Tuning an antibody against a Paenibacillus response regulator domain

The target is a response regulatory domain-containing protein from Paenibacillus: MRAILVDDEQLALRQLRQMLECDVGGVEVIEMCMDPSQVVDMTTKHQPDVVFLDIHMPGINGLQLGEQLQSAVPGTEIVFVTGCGQCTADAFKLNALDYILKPIQADRLRQTVQHLREKQKANEETDLNSQRH

The starting antibody Fv, numbered sequentially along each chain, is: VH: DVQLQESGPSLVKPSQTLSLTCSVTGDSIENLAASWIRKFPGNRLEYMGYVYDDTFIYYNPSLKSRISITRDTSKNQYYLDLNSVTTEDTATYYCANFYGTYWGQGTLVTVSA VL: DIVLTQSPATLSVTPGNSVSLSCRASQSVGLGLHWYQQKSHESPRLLIKYASTRLSGIPSRFRGRGRGTRFRLSINSVETEDFGMYFCQQTFTQTQTFGGGTKLEIK

All structures here are computed, and every effect on binding is a model's judgment of the interface, not a measurement.

The first trial is light-chain Gly32Leu/Gln94Phe. The predicted outcome is a large loss of affinity. In the starting design, Gly32 in CDR-L1 grazes the target's Gln68, while Gln94 in CDR-L3 rests against the target's Gly59 and Ile60 and shares a backbone hydrogen bond with Gly59. The variant has no reliable bound pose. Both new side chains are bulkier and may crowd the interface, but either could be responsible.

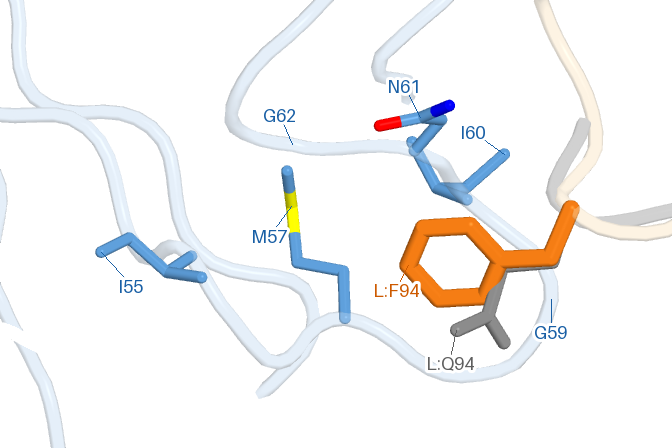
Light-chain Gln94Phe laid onto the earlier pose near target Gly59, Ile60 and Asn61, with the old side chain gray, the new one orange and target residues blue. Throughout, dashed lines are the polar contacts of just the one model drawn; a bond that most other predictions lack is treated as absent in the text.

Relative to the working design, still the starting sequence, heavy-chain Thr55Gly/light-chain Leu31Ile seems to strongly disfavor complex formation. Thr55 in CDR-H2 lies against the target's Cys84. Leu31 in CDR-L1 covers the target's Val40 and Gln68, and its backbone hydrogen-bonds to Gln68. Glycine removes a side chain and isoleucine moves a branch closer to the backbone; with both, the model cannot place the antibody with confidence.

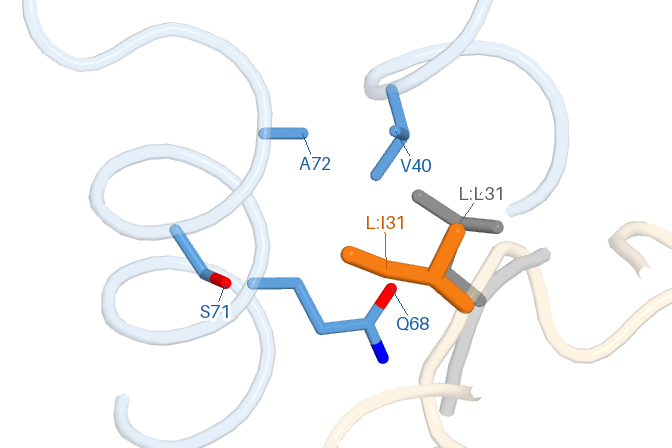
Light-chain Leu31Ile beside target Val40, Gln68 and Ala72.

With heavy-chain Phe98Gln/light-chain Thr93His in place, the binder is predicted to fall far short of the working design. Phe98 in CDR-H3 sits against the target's Gln64 and Phe92, whereas Thr93 in CDR-L3 only skims target residues Gly59 to Asn61. No dependable pose remains. Trading an aromatic ring for a polar amide beside the target's Phe92 is a plausible cause, though the larger histidine may contribute.

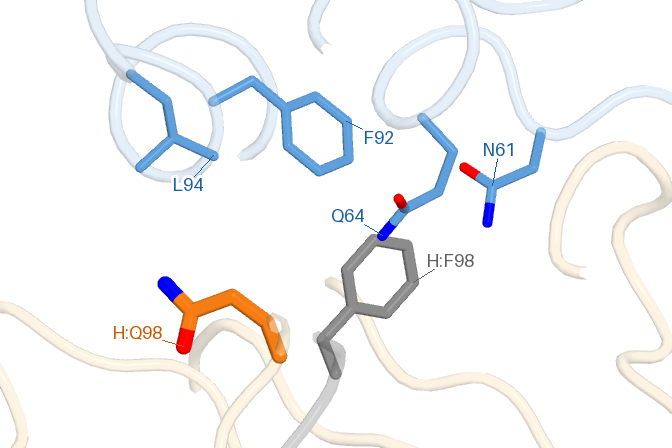
Heavy-chain Phe98Gln among target Gln64, Phe92 and Leu94.

Heavy-chain Phe56Arg/light-chain Gln96Leu likely weakens the complex severely. Phe56 in CDR-H2 nestles against the target's Ile55, His56, Leu63 and Cys87, and Gln96 in CDR-L3 lightly touches the target's Asn61. The variant finds no convincing pose. Each swap looks mismatched, putting a charge on a mostly hydrophobic patch or a greasy side chain beside a polar amide.

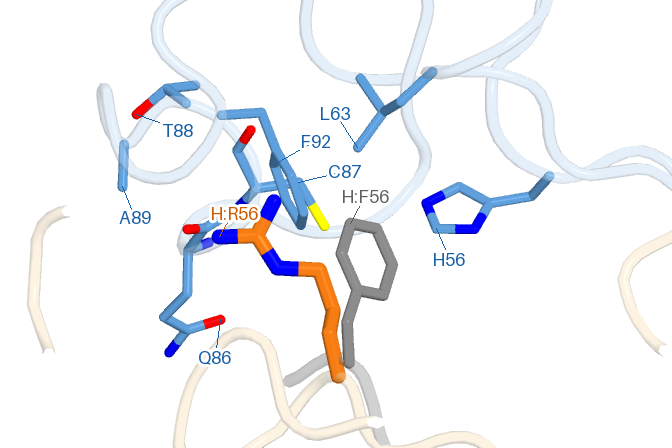
Heavy-chain Phe56Arg laid onto the earlier pose near target His56, Leu63 and Cys87.

For light-chain Thr91Asn, the prediction is a steep drop in affinity. Thr91 in CDR-L3 both presses against the target's Gln64 and hydrogen-bonds to it, and this swap alone leaves the pose uncertain. Asparagine can also hydrogen-bond, so polarity is evidently not enough. The site probably depends on threonine's compact, branched shape and the placement of its hydroxyl.

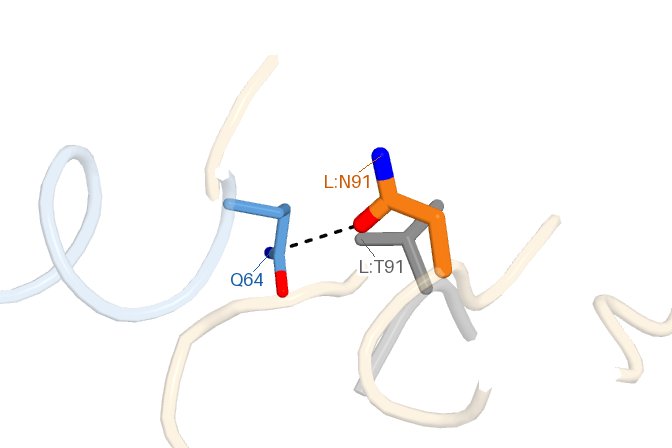
Light-chain Thr91Asn next to target Gln64.

Compared with the working design, heavy-chain Tyr99Trp/light-chain Gly30Val appears to favor complex formation. Tyr99 in CDR-H3 contacts the target's Glu67 and Phe92 and hydrogen-bonds to the Phe92 backbone. Tryptophan keeps all of this and spreads onto the target's Leu63, Gln64 and Leu94, while neighboring heavy-chain Phe98 also reaches Leu63. In CDR-L1, Gly30 only brushes the target's Gln68, but valine settles against Ser37 and Val40. The added hydrophobic contact seems to outweigh a lost backbone hydrogen bond from light-chain Leu31 to Gln68. The swaps share the credit, and both enter the working design.

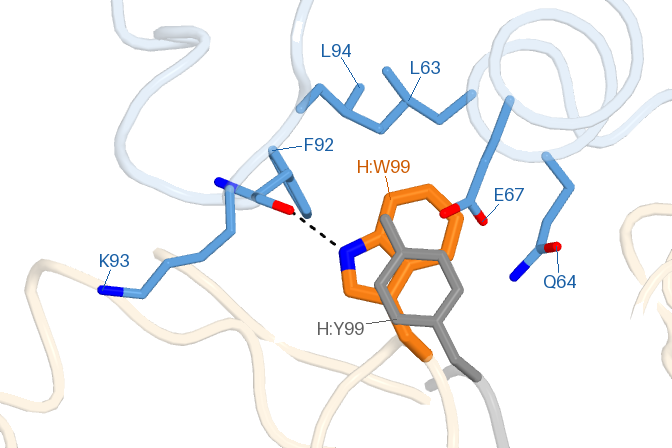
Heavy-chain Tyr99Trp with target Leu63, Gln64, Glu67, Phe92 and Leu94.

With heavy-chain Trp99Asp/light-chain Lys49Arg, the binder is expected to underperform the working design by a wide margin. Trp99 covers a broad, partly hydrophobic patch, and the framework residue Lys49 forms a salt bridge with the target's Glu67. The variant lacks a trustworthy pose. Arginine preserves the positive charge, so suspicion falls more on aspartate, which removes the ring and could bring a negative charge close to Glu67.

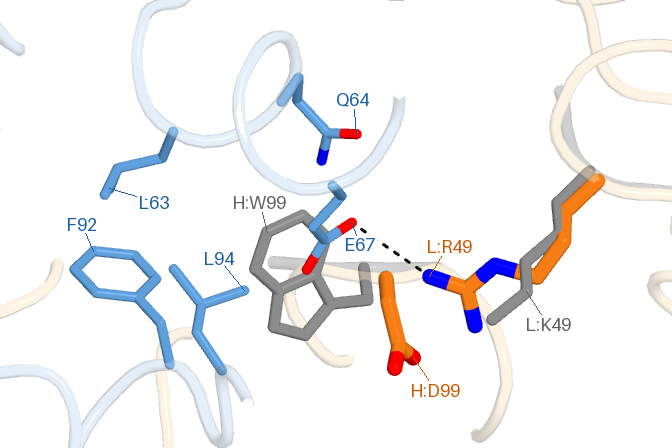
Heavy-chain Trp99Asp and light-chain Lys49Arg around target Glu67, Phe92 and Leu94.

Heavy-chain Trp99Tyr/light-chain Val30Ile likely disfavors complex formation. Tyrosine retains most of tryptophan's contacts, including the hydrogen bond to the target's Phe92 backbone, but misses Leu63. Isoleucine meets the target's Ser37 and Val40 just as valine does. Light-chain Leu31, Thr91 and Gln94 gain hydrogen bonds, while light-chain Lys49 loses its salt bridge and Tyr50 its bond to the target's Gln64 backbone. The result fits a preference for the larger ring at heavy-chain 99, without isolating it.

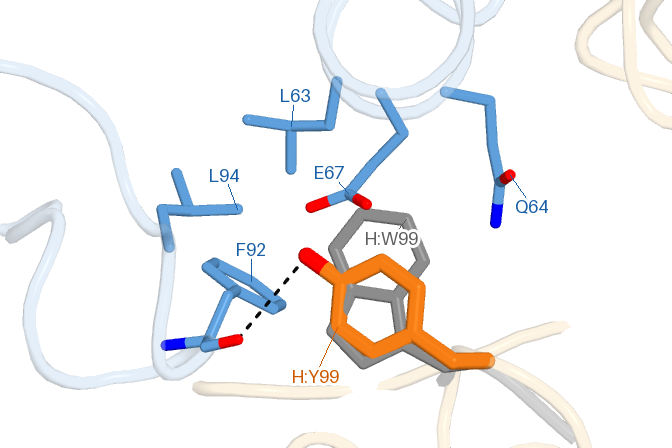
Heavy-chain Trp99Tyr facing target Leu63, Glu67 and Phe92.

The next trial, heavy-chain Leu32Gly/light-chain Lys49Trp, gives a large predicted loss of affinity. Leu32 in CDR-H1 hardly reaches the target's Ala91, while Lys49 pairs with the target's Glu67. The model no longer settles on a pose. Tryptophan cannot form that salt bridge and needs more room, and glycine may loosen the heavy-chain loop, so both are suspects.

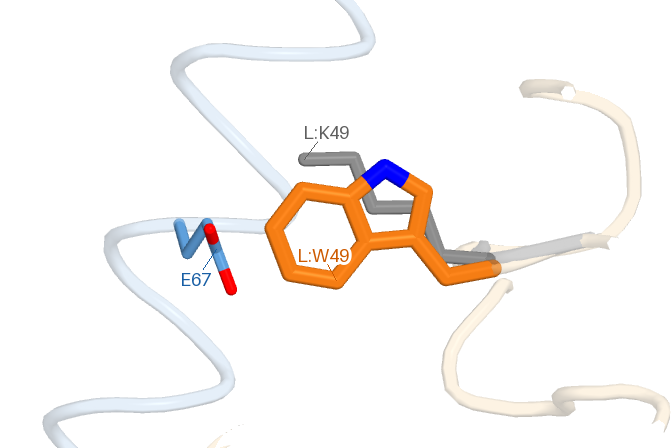
Light-chain Lys49Trp laid onto the earlier pose beside target Glu67.

Against the working design, heavy-chain Thr55Lys/light-chain Leu31Ile seems to make the complex less favorable. Threonine by now only grazes the target's Cys84, as does lysine, and isoleucine lies on the target's Gln68 as leucine does. Heavy-chain Tyr52 even gains contact with the target's Cys87, so the contacts do not explain the decline. Both trials containing Leu31Ile fare worse, but each also alters heavy-chain 55.

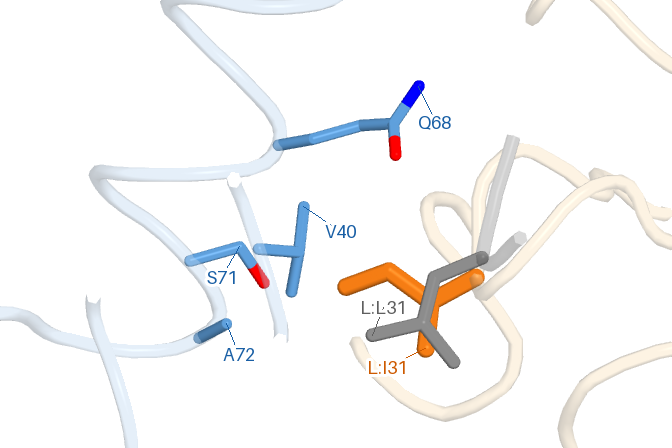
Light-chain Leu31Ile near target Val40, Gln68 and Ser71.

Carrying heavy-chain Asn31Leu/light-chain Phe92Leu, the binder is predicted to bind less tightly than the working design. In CDR-H1, leucine rests on the target's Asp90, where asparagine only skims Asp90, Ala91 and Lys93. In CDR-L3, light-chain Phe92 spans the target's Pro36, Ser37 and Ile60. Leucine there keeps the backbone hydrogen bond with the target's Asn61 but gives up that packing. The missing ring is the more apparent cost, although a hydrophobic side chain against an aspartate may also hurt.

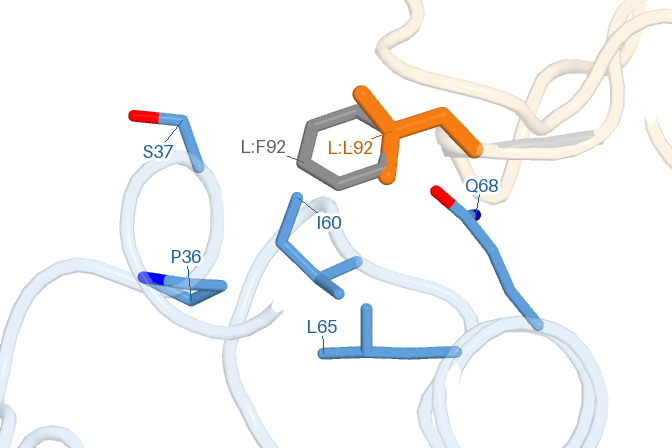
Light-chain Phe92Leu opposite target Pro36, Ser37 and Ile60.

Light-chain Leu31Ala/His34Arg likely impairs complex formation badly. In CDR-L1, alanine scarcely reaches the target's Gln68, which leucine covers, and arginine makes no lasting target contact where histidine brushes Gln64. Around the target's Gln64, heavy-chain Phe98 loses contact and light-chain Tyr50 trades its hydrogen bonds for packing. New hydrogen bonds from light-chain Thr91 and Gln94 apparently cannot make up for the disturbance at the two glutamines.

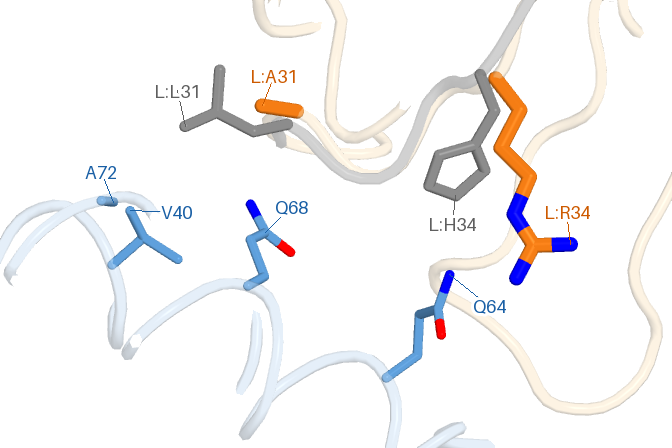
Light-chain Leu31Ala/His34Arg near target Gln64 and Gln68.

For light-chain Gln96Glu, the predicted outcome is a gain of affinity. Glutamine makes only glancing contact with the target's Asn61, while glutamate hydrogen-bonds to it. The two are nearly the same size, so the benefit plausibly comes from the carboxylate being a stronger acceptor for the asparagine's amide. Light-chain Leu31 also recovers its backbone hydrogen bond to the target's Gln68, though light-chain Tyr50 loses one to Glu67. Glu96 joins the working design.

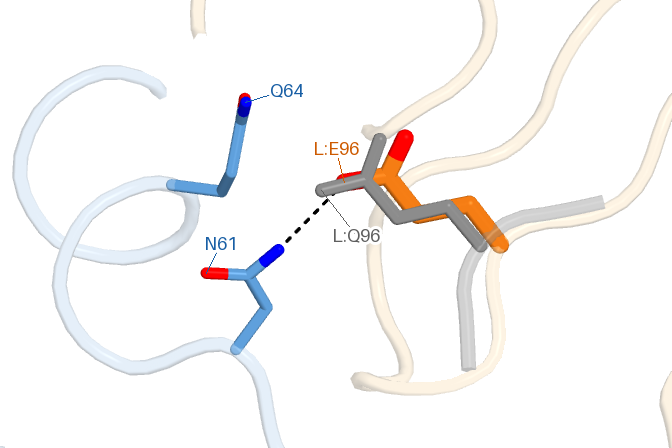
Light-chain Gln96Glu beside target Asn61 and Gln64.

Relative to that design, light-chain Val30Thr/Gly32Val seems to favor complex formation. Threonine has much the same shape as valine and stays against the target's Ser37 and Val40, but its hydroxyl turns a packing contact with Gln68 into a hydrogen bond. Valine at 32 rests on the target's Gln64 and Gln68, where glycine offers almost nothing. Light-chain Thr91 adds a backbone hydrogen bond to the target's Asn61, and light-chain Phe92 reaches Leu65. Both swaps are kept, and either may drive the gain. The leucine tried at 32 may have been too large, or its partner swap may have been at fault.

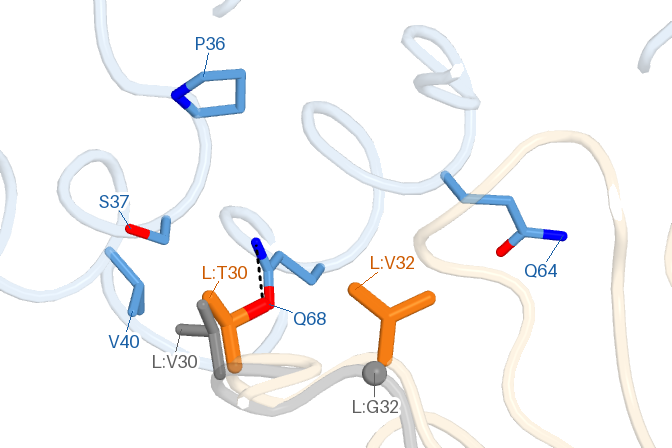
Light-chain Val30Thr/Gly32Val with target Ser37, Val40, Gln64 and Gln68.

The best design overall carries heavy-chain Tyr99Trp and light-chain Gly30Thr/Gly32Val/Gln96Glu. It has a confidently modelled interface and is predicted to bind far better than the start: VH: DVQLQESGPSLVKPSQTLSLTCSVTGDSIENLAASWIRKFPGNRLEYMGYVYDDTFIYYNPSLKSRISITRDTSKNQYYLDLNSVTTEDTATYYCANFWGTYWGQGTLVTVSA VL: DIVLTQSPATLSVTPGNSVSLSCRASQSVTLVLHWYQQKSHESPRLLIKYASTRLSGIPSRFRGRGRGTRFRLSINSVETEDFGMYFCQQTFTQTETFGGGTKLEIK

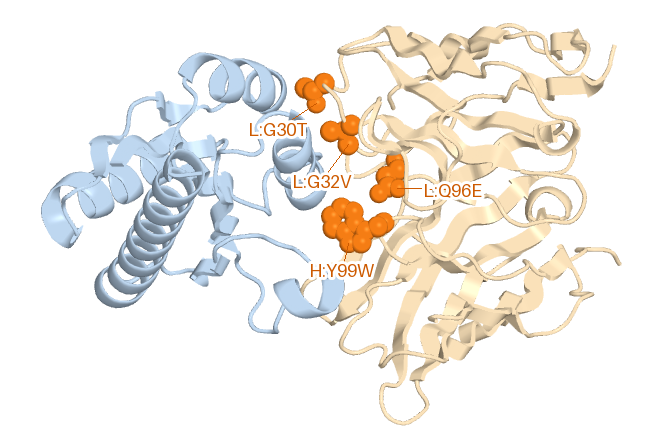
The whole final complex, with the target pale blue, the binder pale orange and side chains that differ from the start as orange spheres.

The predictions favor aromatic rings on this target's hydrophobic patches. Heavy-chain Phe56, Phe98 and Trp99 gather around the target's Leu63 and Phe92, and light-chain Phe92 covers Pro36, Ser37, Ile60 and Leu65. The target's Asn61, Gln64 and Gln68 seem to want close packing and well-placed hydrogen bonds, supplied by light-chain Thr30, Leu31, Val32, Tyr50, Thr91 and Glu96, with Gln94 holding the loop at Gly59. Salt bridges from heavy-chain Asp27 to the target's Lys93 and from light-chain Arg67 to its Asp41 complete the interface.

The clearest swap to avoid is asparagine for light-chain Thr91. Paired swaps also argue, less directly, against shrinking the aromatic rings or making them polar or charged, replacing light-chain Leu31 or Lys49, and adding bulk at light-chain 34 or 94. What the predictions favor is keeping those anchors and building up faint contacts nearby with compact side chains or a matching hydrogen-bond partner.